Client: Here are the two sequences, beginning with ferrous iron transport protein A from an Acholeplasmataceae bacterium: MRRIVLPKDKKVEDCFYIENDKVITLNNLKKNQIAKVLKIDIPSSTLRRRLLDMGLTKNTEVMVVNVAPFGSPITIKLRDYQLSVRKKDLENVIVEVIS

The starting binder is an antibody Fv: VH: QVQLVQSGAEVKKPGASVKVSCKASGYTSTKYSSSWVRQAPGQGLEWMGVIQRDGNILYAQKLQGRVTMTTDTSTSTAYMELRSLRSDDTAVYYCARNNGKRANVWGQGTTVTVSS VL: DIQMTQSPSSLSASVGDRVTITCRASEDVFKYLSWYQQKPGKAPKLLIYAAKNLATGVPSRFSGSGSGTDFTLTISSLQPEDFATYYCQQYLYRRTFGQGTKLEIK

Modelled complex:
Amino acid sequence: MRRIVLPKDKKVEDCFYIENDKVITLNNLKKNQIAKVLKIDIPSSTLRRRLLDMGLTKNTEVMVVNVAPFGSPITIKLRDYQLSVRKKDLENVIVEVIS
Amino acid sequence: QVQLVQSGAEVKKPGASVKVSCKASGYTSTKYSSSWVRQAPGQGLEWMGVIQRDGNILYAQKLQGRVTMTTDTSTSTAYMELRSLRSDDTAVYYCARNNGKRANVWGQGTTVTVSS
Amino acid sequence: DIQMTQSPSSLSASVGDRVTITCRASEDVFKYLSWYQQKPGKAPKLLIYAAKNLATGVPSRFSGSGSGTDFTLTISSLQPEDFATYYCQQYLYRRTFGQGTKLEIK
């Protein structure tokens, strides 16, 4: 008997066709996950400028390396440096999980 | 197979809150997302938010601060609470869930009327 | 939020017609676009996901195309059960629906 069952999708992204749970806000990125910045979805603001100046620009890879007690702040690694950022300040940084 | 059964219609005054429940009946053994969509009379669909399968929550920006979505896995029930109700919150509220494959399951809808 | 604009808002067509509905996103949503069908008094039904893939049980007369900001739903030969309102939805992250397209019998 021939089994025409594709393996449960080859990649995580291929498994979730009608749901996009690979694109999240950066405040929801778990420790040791790696994501790529897609955009900052904050209309004009001082916070948006500061996040961009900190290097959270399109296509930048980021990883959460530490989460403080009570969940905030978090330490993220990007480029060649680390930043401590309040979790709430990241709720409109849109990222795609790549690992 | 899986059906989503929502709580009954509600009539509320402006300023009140409403909490709509959405219980899965039938067999379910996989992780799934739970989402909420509303539709005002004669209007289109408006997405309200989602609890993703790993527990992450996204809300519509318009509703941020007024809406809370939760789940109770022991009863397979999702909840949506909308606070500080206004007359333009009058709508049919739908829950939906999916496990990432090619189909959604939807509840029957819950009518919430906000009138003074 | 990303705005989705559908065209037309309504149209009349006959059984057997080829129908095309378009949807434009205010910014790039890549392939993350779905189409829903809704009949009066009923919950929506998923037709198309990831711009062009048919959902389970959806007839092959439905097709979707596009990527980025411009998307199209096509019904190749309209059937009596296809008269409904159609919505596109981007689901890149926070989802948004288009305003809907009401398809009526001529």
């Amino acid at each position: 008997m021939r089994r025409i069952v594709l393996p449960k999708d080859k990649k995580v992204e291929d498994c979730f066709y009608i749901e996009n749970d690979k694109v999240i806000t950066l405040n929801n990125l778990k420790k040791n996950q790696i994501a790529k910045v897609l955009k900052i979805d904050i209309p004009s603001s001082t916070l948006r400028r500061r996040l961009l100046d900190m290097g959270l620009t399109k296509n930048t890879e980021v990883m959460v390396v530490n989460v403080a007690p009570f969940g905030s702040p978090i330490t993220i690694k990007l480029r060649d440096y680390q930043l401590s950022v309040r979790k709430k300040d990241l709720e409109n940084v849109i990222v795609e999980v790549i690992s | 197979q899986v059906q989503l059964v929502q709580s009954g219609a509600e009539v509320k005054k402006p300023g009140a809150s409403v909490k709509v429940s959405c219980k899965a009946s039938g067999y379910t053994s996989t992780k799934y997302s739970s989402s909420w969509v509303r539709q005002a009379p004669g209007q289109g669909l408006e997405w309200m938010g989602v609890i993703q399968r790993d527990g992450n929550i996204l809300y519509a920006q318009k509703l941020q601060g007024r809406v809370t979505m939760t789940t109770d896995t022991s009863t397979s029930t999702a909840y949506m609470e909308l606070r500080s109700l206004r007359s333009d919150d009058t709508a049919v509220y739908y829950c939906a869930r999916n496990n990432g494959k090619r189909a959604n399951v939807w509840g029957q809808g819950t009518t919430v009327t906000v009138s003074s | 939020d990303i705005q989705m604009t559908q065209s037309p808002s309504s149209l009349s067509a006959s059984v057997g017609d080829r129908v095309t509905i378009t949807c434009r996103a205010s910014e790039d949503v890549f392939k993350y676009l779905s189409w829903y069908q809704q009949k009066p008094g009923k919950a929506p039904k998923l037709l198309i996901y990831a711009a062009k893939n048919l959902a389970t049980g959806v007839p092959s007369r439905f097709s979707g195309s596009g990527s980025g900001t411009d998307f199209t739903l096509t019904i190749s030969s309209l059937q009596p059960e296809d008269f409904a309102t159609y919505y596109c939805q981007q689901y890149l992250y926070r989802r948004t629906f288009g305003q809907g397209t009401k398809l009526e019998i001529k």

Where does it sit?

Consultant: Its heavy chain (HC) and light chain (LC) surround the target loop from Tyr17 to Asp21, with further contacts around Asn28, Lys39 and Asp41. Numbering is sequential along each chain, and residues without HC or LC belong to the target. All structures and binding effects here are computed, not measured. Each trial is compared with the parent sequence, the best design up to that point.

Client: What does LC E27S do?

Consultant: The modelled interface is essentially unchanged. In CDR-L1, a salt bridge to Lys39 becomes a hydrogen bond, so a negative charge seems optional there. The parent sequence stays.

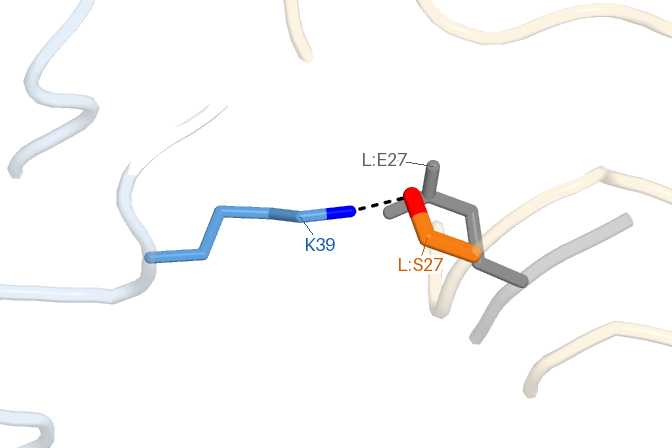
LC E27S beside Lys39, with the old side chain gray, the new one orange and target residues blue. Only one of the repeated predictions is pictured each time, with dashes for its possible hydrogen bonds; the text follows the consensus of the predictions, so the two can differ.

Client: And LC R95T, in CDR-L3?

Consultant: The calculation has no preference, so the mutation is not kept. LC Arg95 forms a salt bridge with Glu19, whereas threonine hydrogen-bonds to Glu19 and the Ile18 backbone. The pose shifts, and gains and losses in the heavy chain may cancel out.

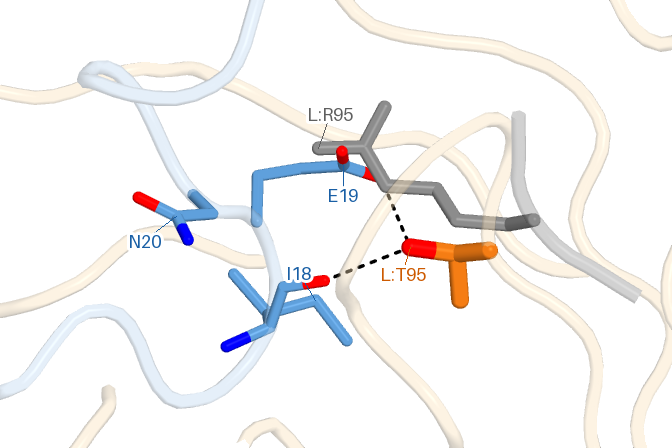
LC R95T with Ile18, Glu19 and Asn20.

Client: What about its neighbor, LC R94S?

Consultant: This trial comes out level too, and arginine stays. Serine gives up a salt bridge to Asp41 and a hydrogen bond to Asn92 without a lasting replacement. The contacts don't explain why that costs so little.

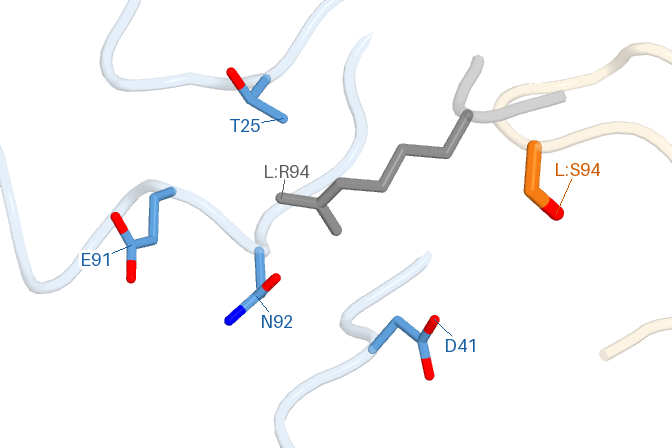
LC R94S with Thr25, Asp41, Glu91 and Asn92.

Client: How does LC E27D fare?

Consultant: It makes no real difference and is set aside. The shorter aspartate still forms the salt bridge with Lys39, suggesting some latitude in side-chain length.

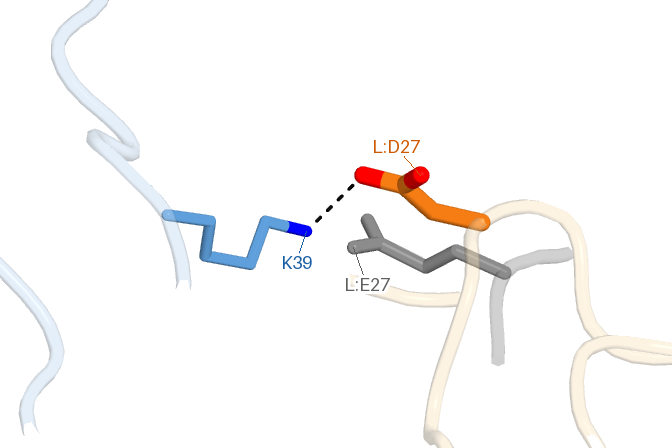
LC E27D beside Lys39.

Client: What happens with LC Y49F, in the framework?

Consultant: The modelled interface holds steady, and the parent sequence remains. Either ring rests against Tyr17 and Ile18, so the hydroxyl appears dispensable. New CDR-H2 contacts with Ile24 and Asn28 bring no net gain.

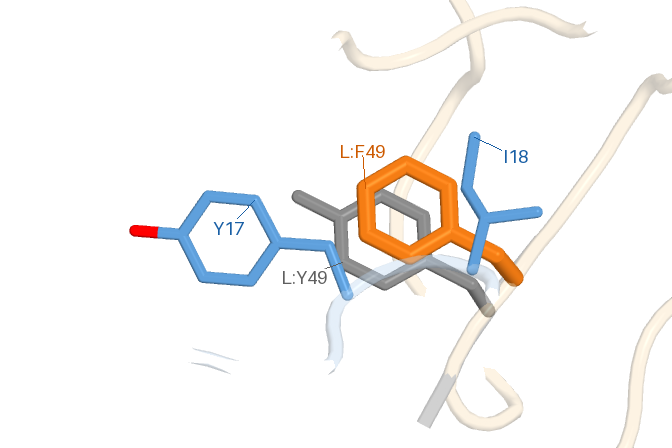
LC Y49F with Tyr17 and Ile18.

Client: And LC L33F/Y91Q together?

Consultant: The modelled interface improves, and both mutations enter the parent sequence. LC Tyr91 lies along Ile18 to Asn20 and hydrogen-bonds to the Tyr17 backbone. Glutamine instead bonds to the backbone of Ile18 and Asn20, and its amide plausibly suits a loop with exposed peptide groups. LC position 33 has no persistent target contact either way, but could affect the shape of CDR-L1, so neither mutation can be credited alone.

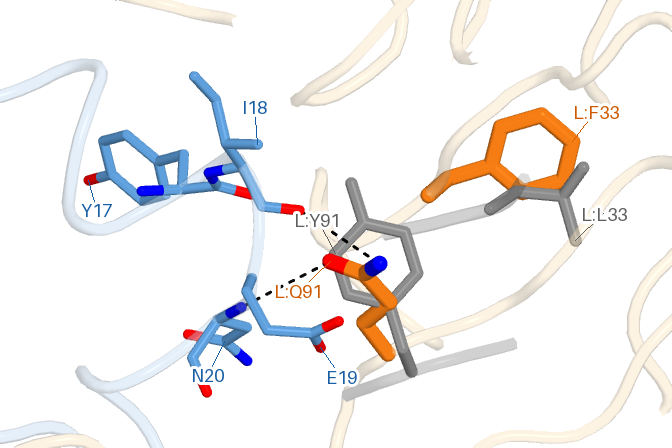
LC L33F/Y91Q with the target loop from Tyr17 to Asn20.

Client: What comes of LC Y32I?

Consultant: It is strongly disfavored by the calculation and dropped. In the parent sequence, this CDR-L1 tyrosine packs against Tyr17, Asn20 and Val23 and hydrogen-bonds to Glu96. The variant has no reliably predicted placement, so I can only infer that a short, branched side chain substitutes poorly for the ring and its hydroxyl.

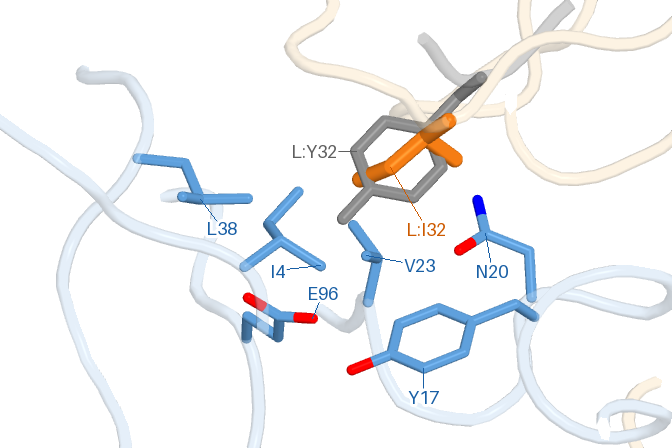
LC Y32I with target residues including Tyr17, Asn20, Val23 and Glu96.

Client: How about HC R102K/LC Y32N?

Consultant: The modelled interface deteriorates, so neither is retained. In CDR-H3, HC Arg102 packs against Asp14 and Ile18 and forms a salt bridge with Asp14, while lysine only grazes Ile18. LC Asn32 contacts and hydrogen-bonds to Asn20 but loses tyrosine's other partners, and the pose moves. Either mutation, or both, could be responsible.

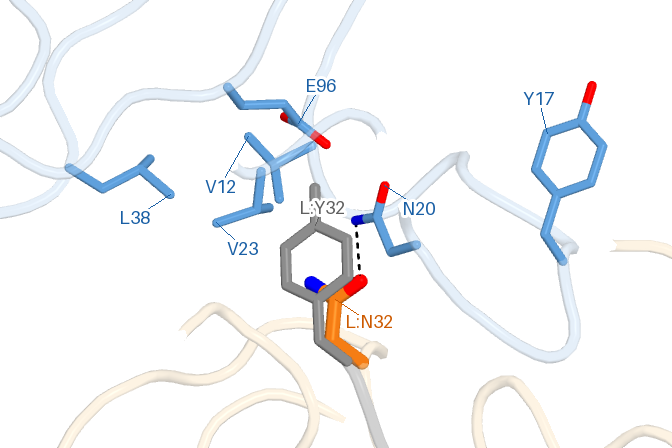
LC Y32N with target residues including Tyr17, Asn20, Val23 and Glu96.

Client: What does LC K31P do in CDR-L1?

Consultant: The result is a tie, leaving the parent sequence in place. Proline loses lysine's packing and hydrogen bond with Tyr17. The binder settles differently, and new heavy-chain contacts with Glu19, Ile24 and Asn28 may compensate.

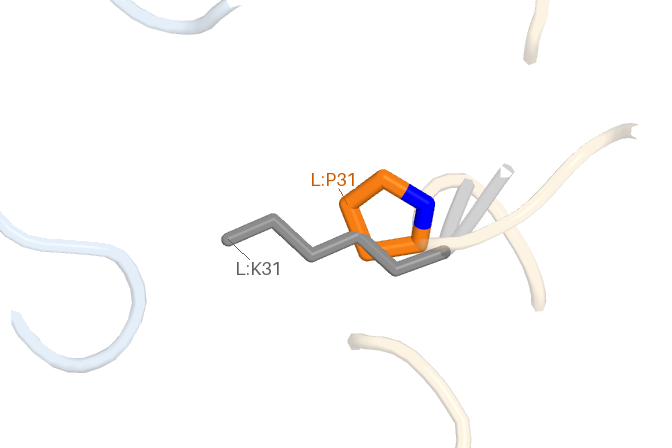
LC K31P, with the old binder laid onto the new pose and no target residue near enough to draw.

Client: And LC Q91R?

Consultant: The calculation disfavors it, and glutamine stays. Arginine gains a salt bridge to Glu19, but the hydrogen bonds to the backbone of Ile18 and Asn20 disappear as the pose shifts. Fitting the loop's backbone seems to matter more here than pairing with its charge.

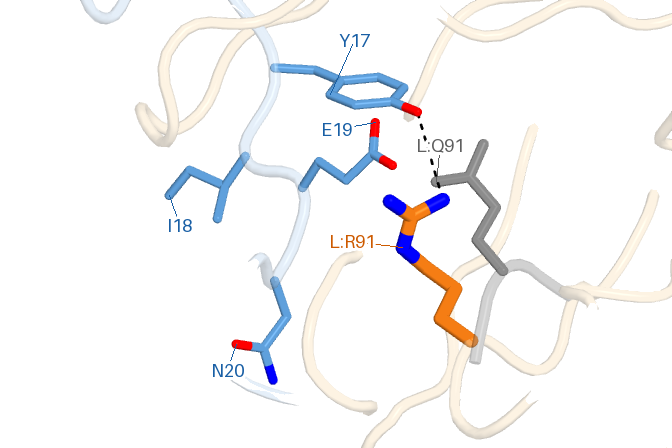
LC Q91R with Tyr17, Ile18, Glu19 and Asn20.

Client: What about HC N56R, in CDR-H2?

Consultant: Here the modelled interface deteriorates, and the mutation is discarded. Asparagine rests against Asn28, whereas arginine lies against Thr25 without forming a salt bridge. Heavy-chain packing on Glu19 also loosens. A long, positive side chain may suit this spot poorly, with the target's Lys30 nearby.

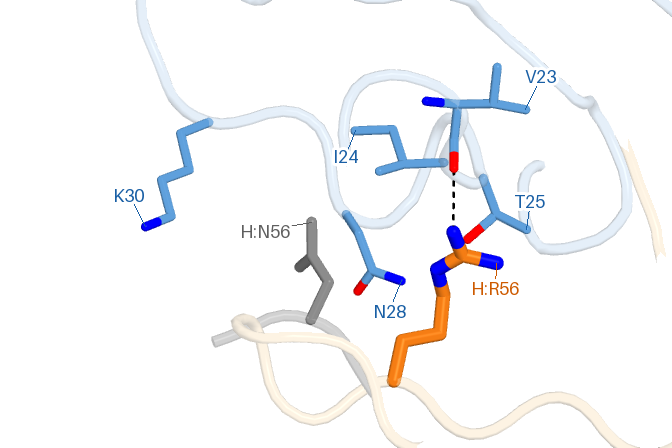
HC N56R with Ile24, Thr25, Asn28 and Lys30.

Client: How does LC Y32L turn out?

Consultant: It is disfavored and left behind. In a shifted pose, leucine still touches Asn20 and Val23 and adds Val12, but loses Tyr17 and the hydrogen bond to Glu96. Taken with the isoleucine trial, this suggests that hydrophobic bulk alone cannot replace tyrosine.

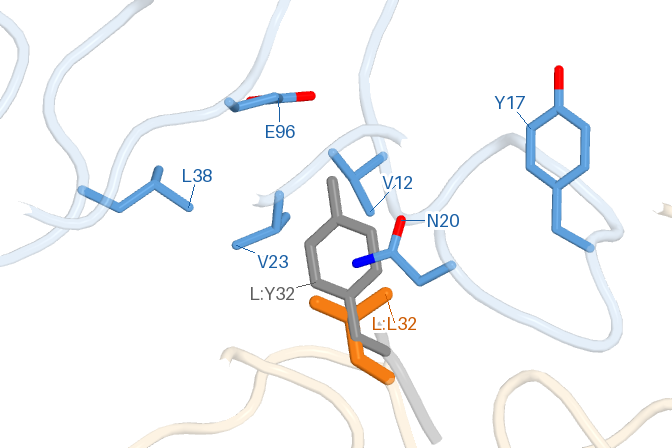
LC Y32L with Val12, Tyr17, Asn20, Val23, Leu38 and Glu96.

Client: And LC L92N, in CDR-L3?

Consultant: The calculation favors it, making this the new parent sequence. Leucine's packing against Val23 gives way to a hydrogen bond with Asn20, a natural partner for another amide. The pose also adjusts: HC Ser33 bonds to Glu19, the HC Ile57 backbone bonds to Asn28, and HC Leu58 meets Ile24. The benefit may therefore extend beyond the mutated residue.

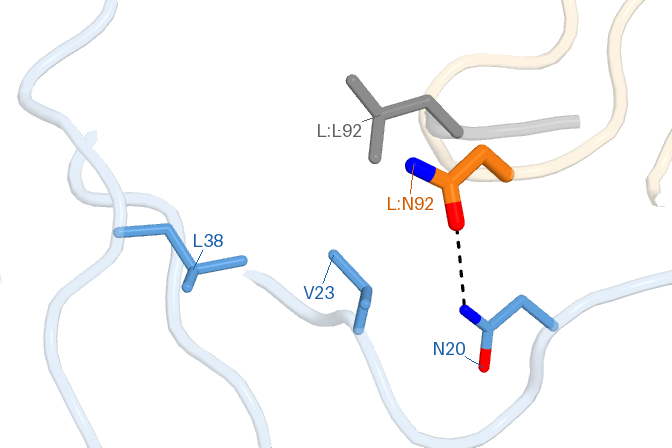
LC L92N with Asn20, Val23 and Leu38.

Client: What follows from LC F30V?

Consultant: No appreciable change is predicted, and phenylalanine is retained. In this pose neither side chain at this CDR-L1 position stays in contact with the target, which probably explains the indifference.

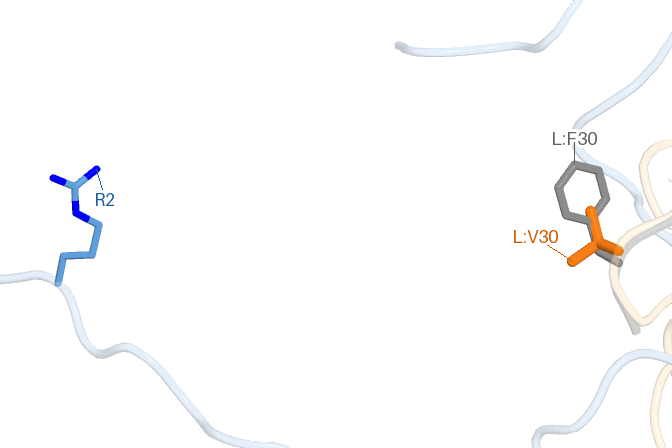
LC F30V near Arg2.

Client: What about HC L58I?

Consultant: The modelled interface improves, and the mutation is carried forward. Both isomers pack against Ile24, and elsewhere in CDR-H2, HC Arg53 gains contact with Tyr17. Branching closer to the backbone may seat the loop better, though the contacts don't settle the reason.

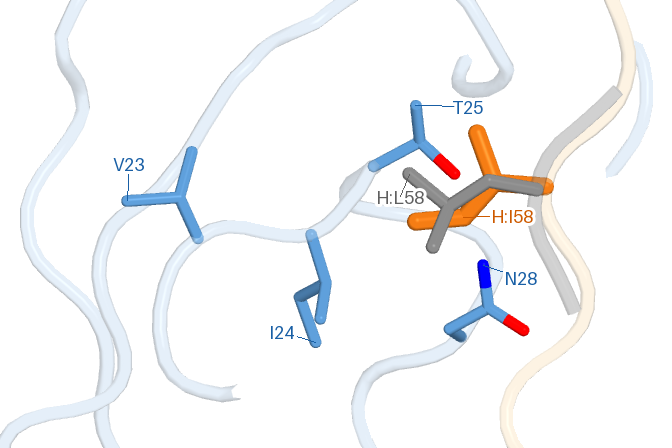
HC L58I with Val23, Ile24, Thr25 and Asn28.

Client: And LC R95Y?

Consultant: This mutation is favored and joins the parent sequence. Tyrosine keeps the packing against Glu19 without the salt bridge, and HC Gln52 gains contact with Asp21. Threonine's neutral result in an earlier parent sequence also suggests that the charge is unnecessary. The ring may fill the space better, while HC Ser33 and HC Asn98 supply hydrogen bonds to Glu19.

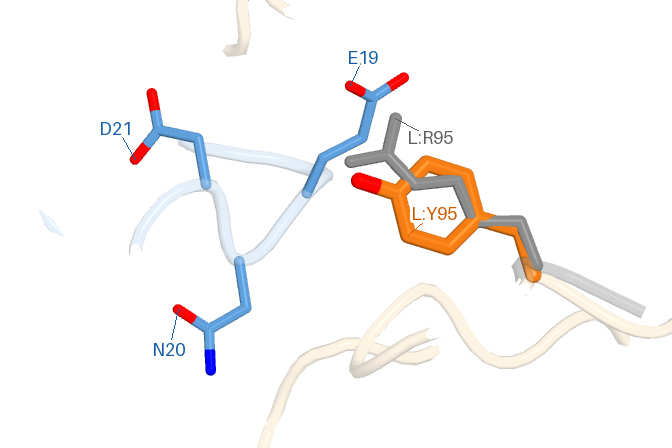
LC R95Y with Glu19, Asn20 and Asp21.

Client: What does HC Q52Y do?

Consultant: The modelled interface deteriorates sharply, so glutamine stays. It sits in CDR-H2 against Asp21, whereas the tyrosine variant yields no trustworthy arrangement. A rigid ring might crowd the target loop, but that is conjecture.

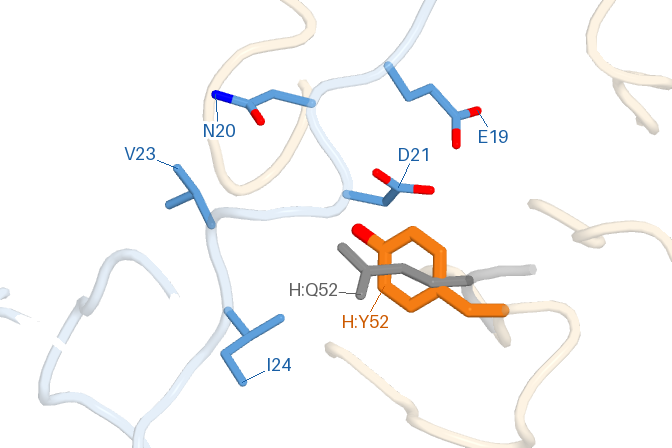
HC Q52Y laid onto the earlier design's pose, with target residues including Glu19, Asn20 and Asp21.

Client: Which design is best overall?

Consultant: The one combining HC L58I with LC L33F/Y91Q/L92N/R95Y. The calculation favors it over the start by a wide margin and models its interface with confidence.

Its sequence is: VH: QVQLVQSGAEVKKPGASVKVSCKASGYTSTKYSSSWVRQAPGQGLEWMGVIQRDGNIIYAQKLQGRVTMTTDTSTSTAYMELRSLRSDDTAVYYCARNNGKRANVWGQGTTVTVSS VL: DIQMTQSPSSLSASVGDRVTITCRASEDVFKYFSWYQQKPGKAPKLLIYAAKNLATGVPSRFSGSGSGTDFTLTISSLQPEDFATYYCQQQNYRYTFGQGTKLEIK

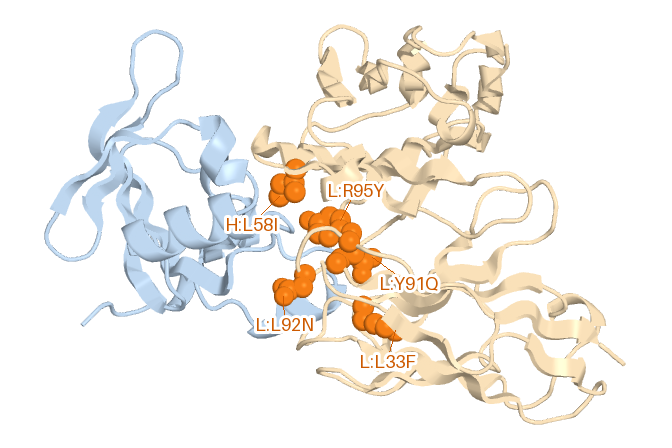
The final complex, with the target pale blue, the binder pale orange and side chains that differ from the start as orange spheres.

Client: So what does this target want from a binder?

Consultant: The predictions favor a close fit around Ile18 to Asp21. That means neutral amides at LC 91 and LC 92, bonding to the backbone and to Asn20, and tyrosines at LC 32 and LC 95 for packing. HC Ser33 and HC Asn98 hydrogen-bond to Glu19, while HC Arg53 pairs with Asp21, although none of these is varied. In CDR-H2, the preferred choices are glutamine at HC 52, asparagine at HC 56 near Asn28, and isoleucine at HC 58 against Ile24.

The salt bridges from LC 27 and LC 94 appear optional, and either tyrosine or phenylalanine serves at LC 49. The predictions argue against aliphatic replacements for LC Tyr32, tyrosine at HC 52, and arginine at HC 56 or LC 91, even where it gains a salt bridge.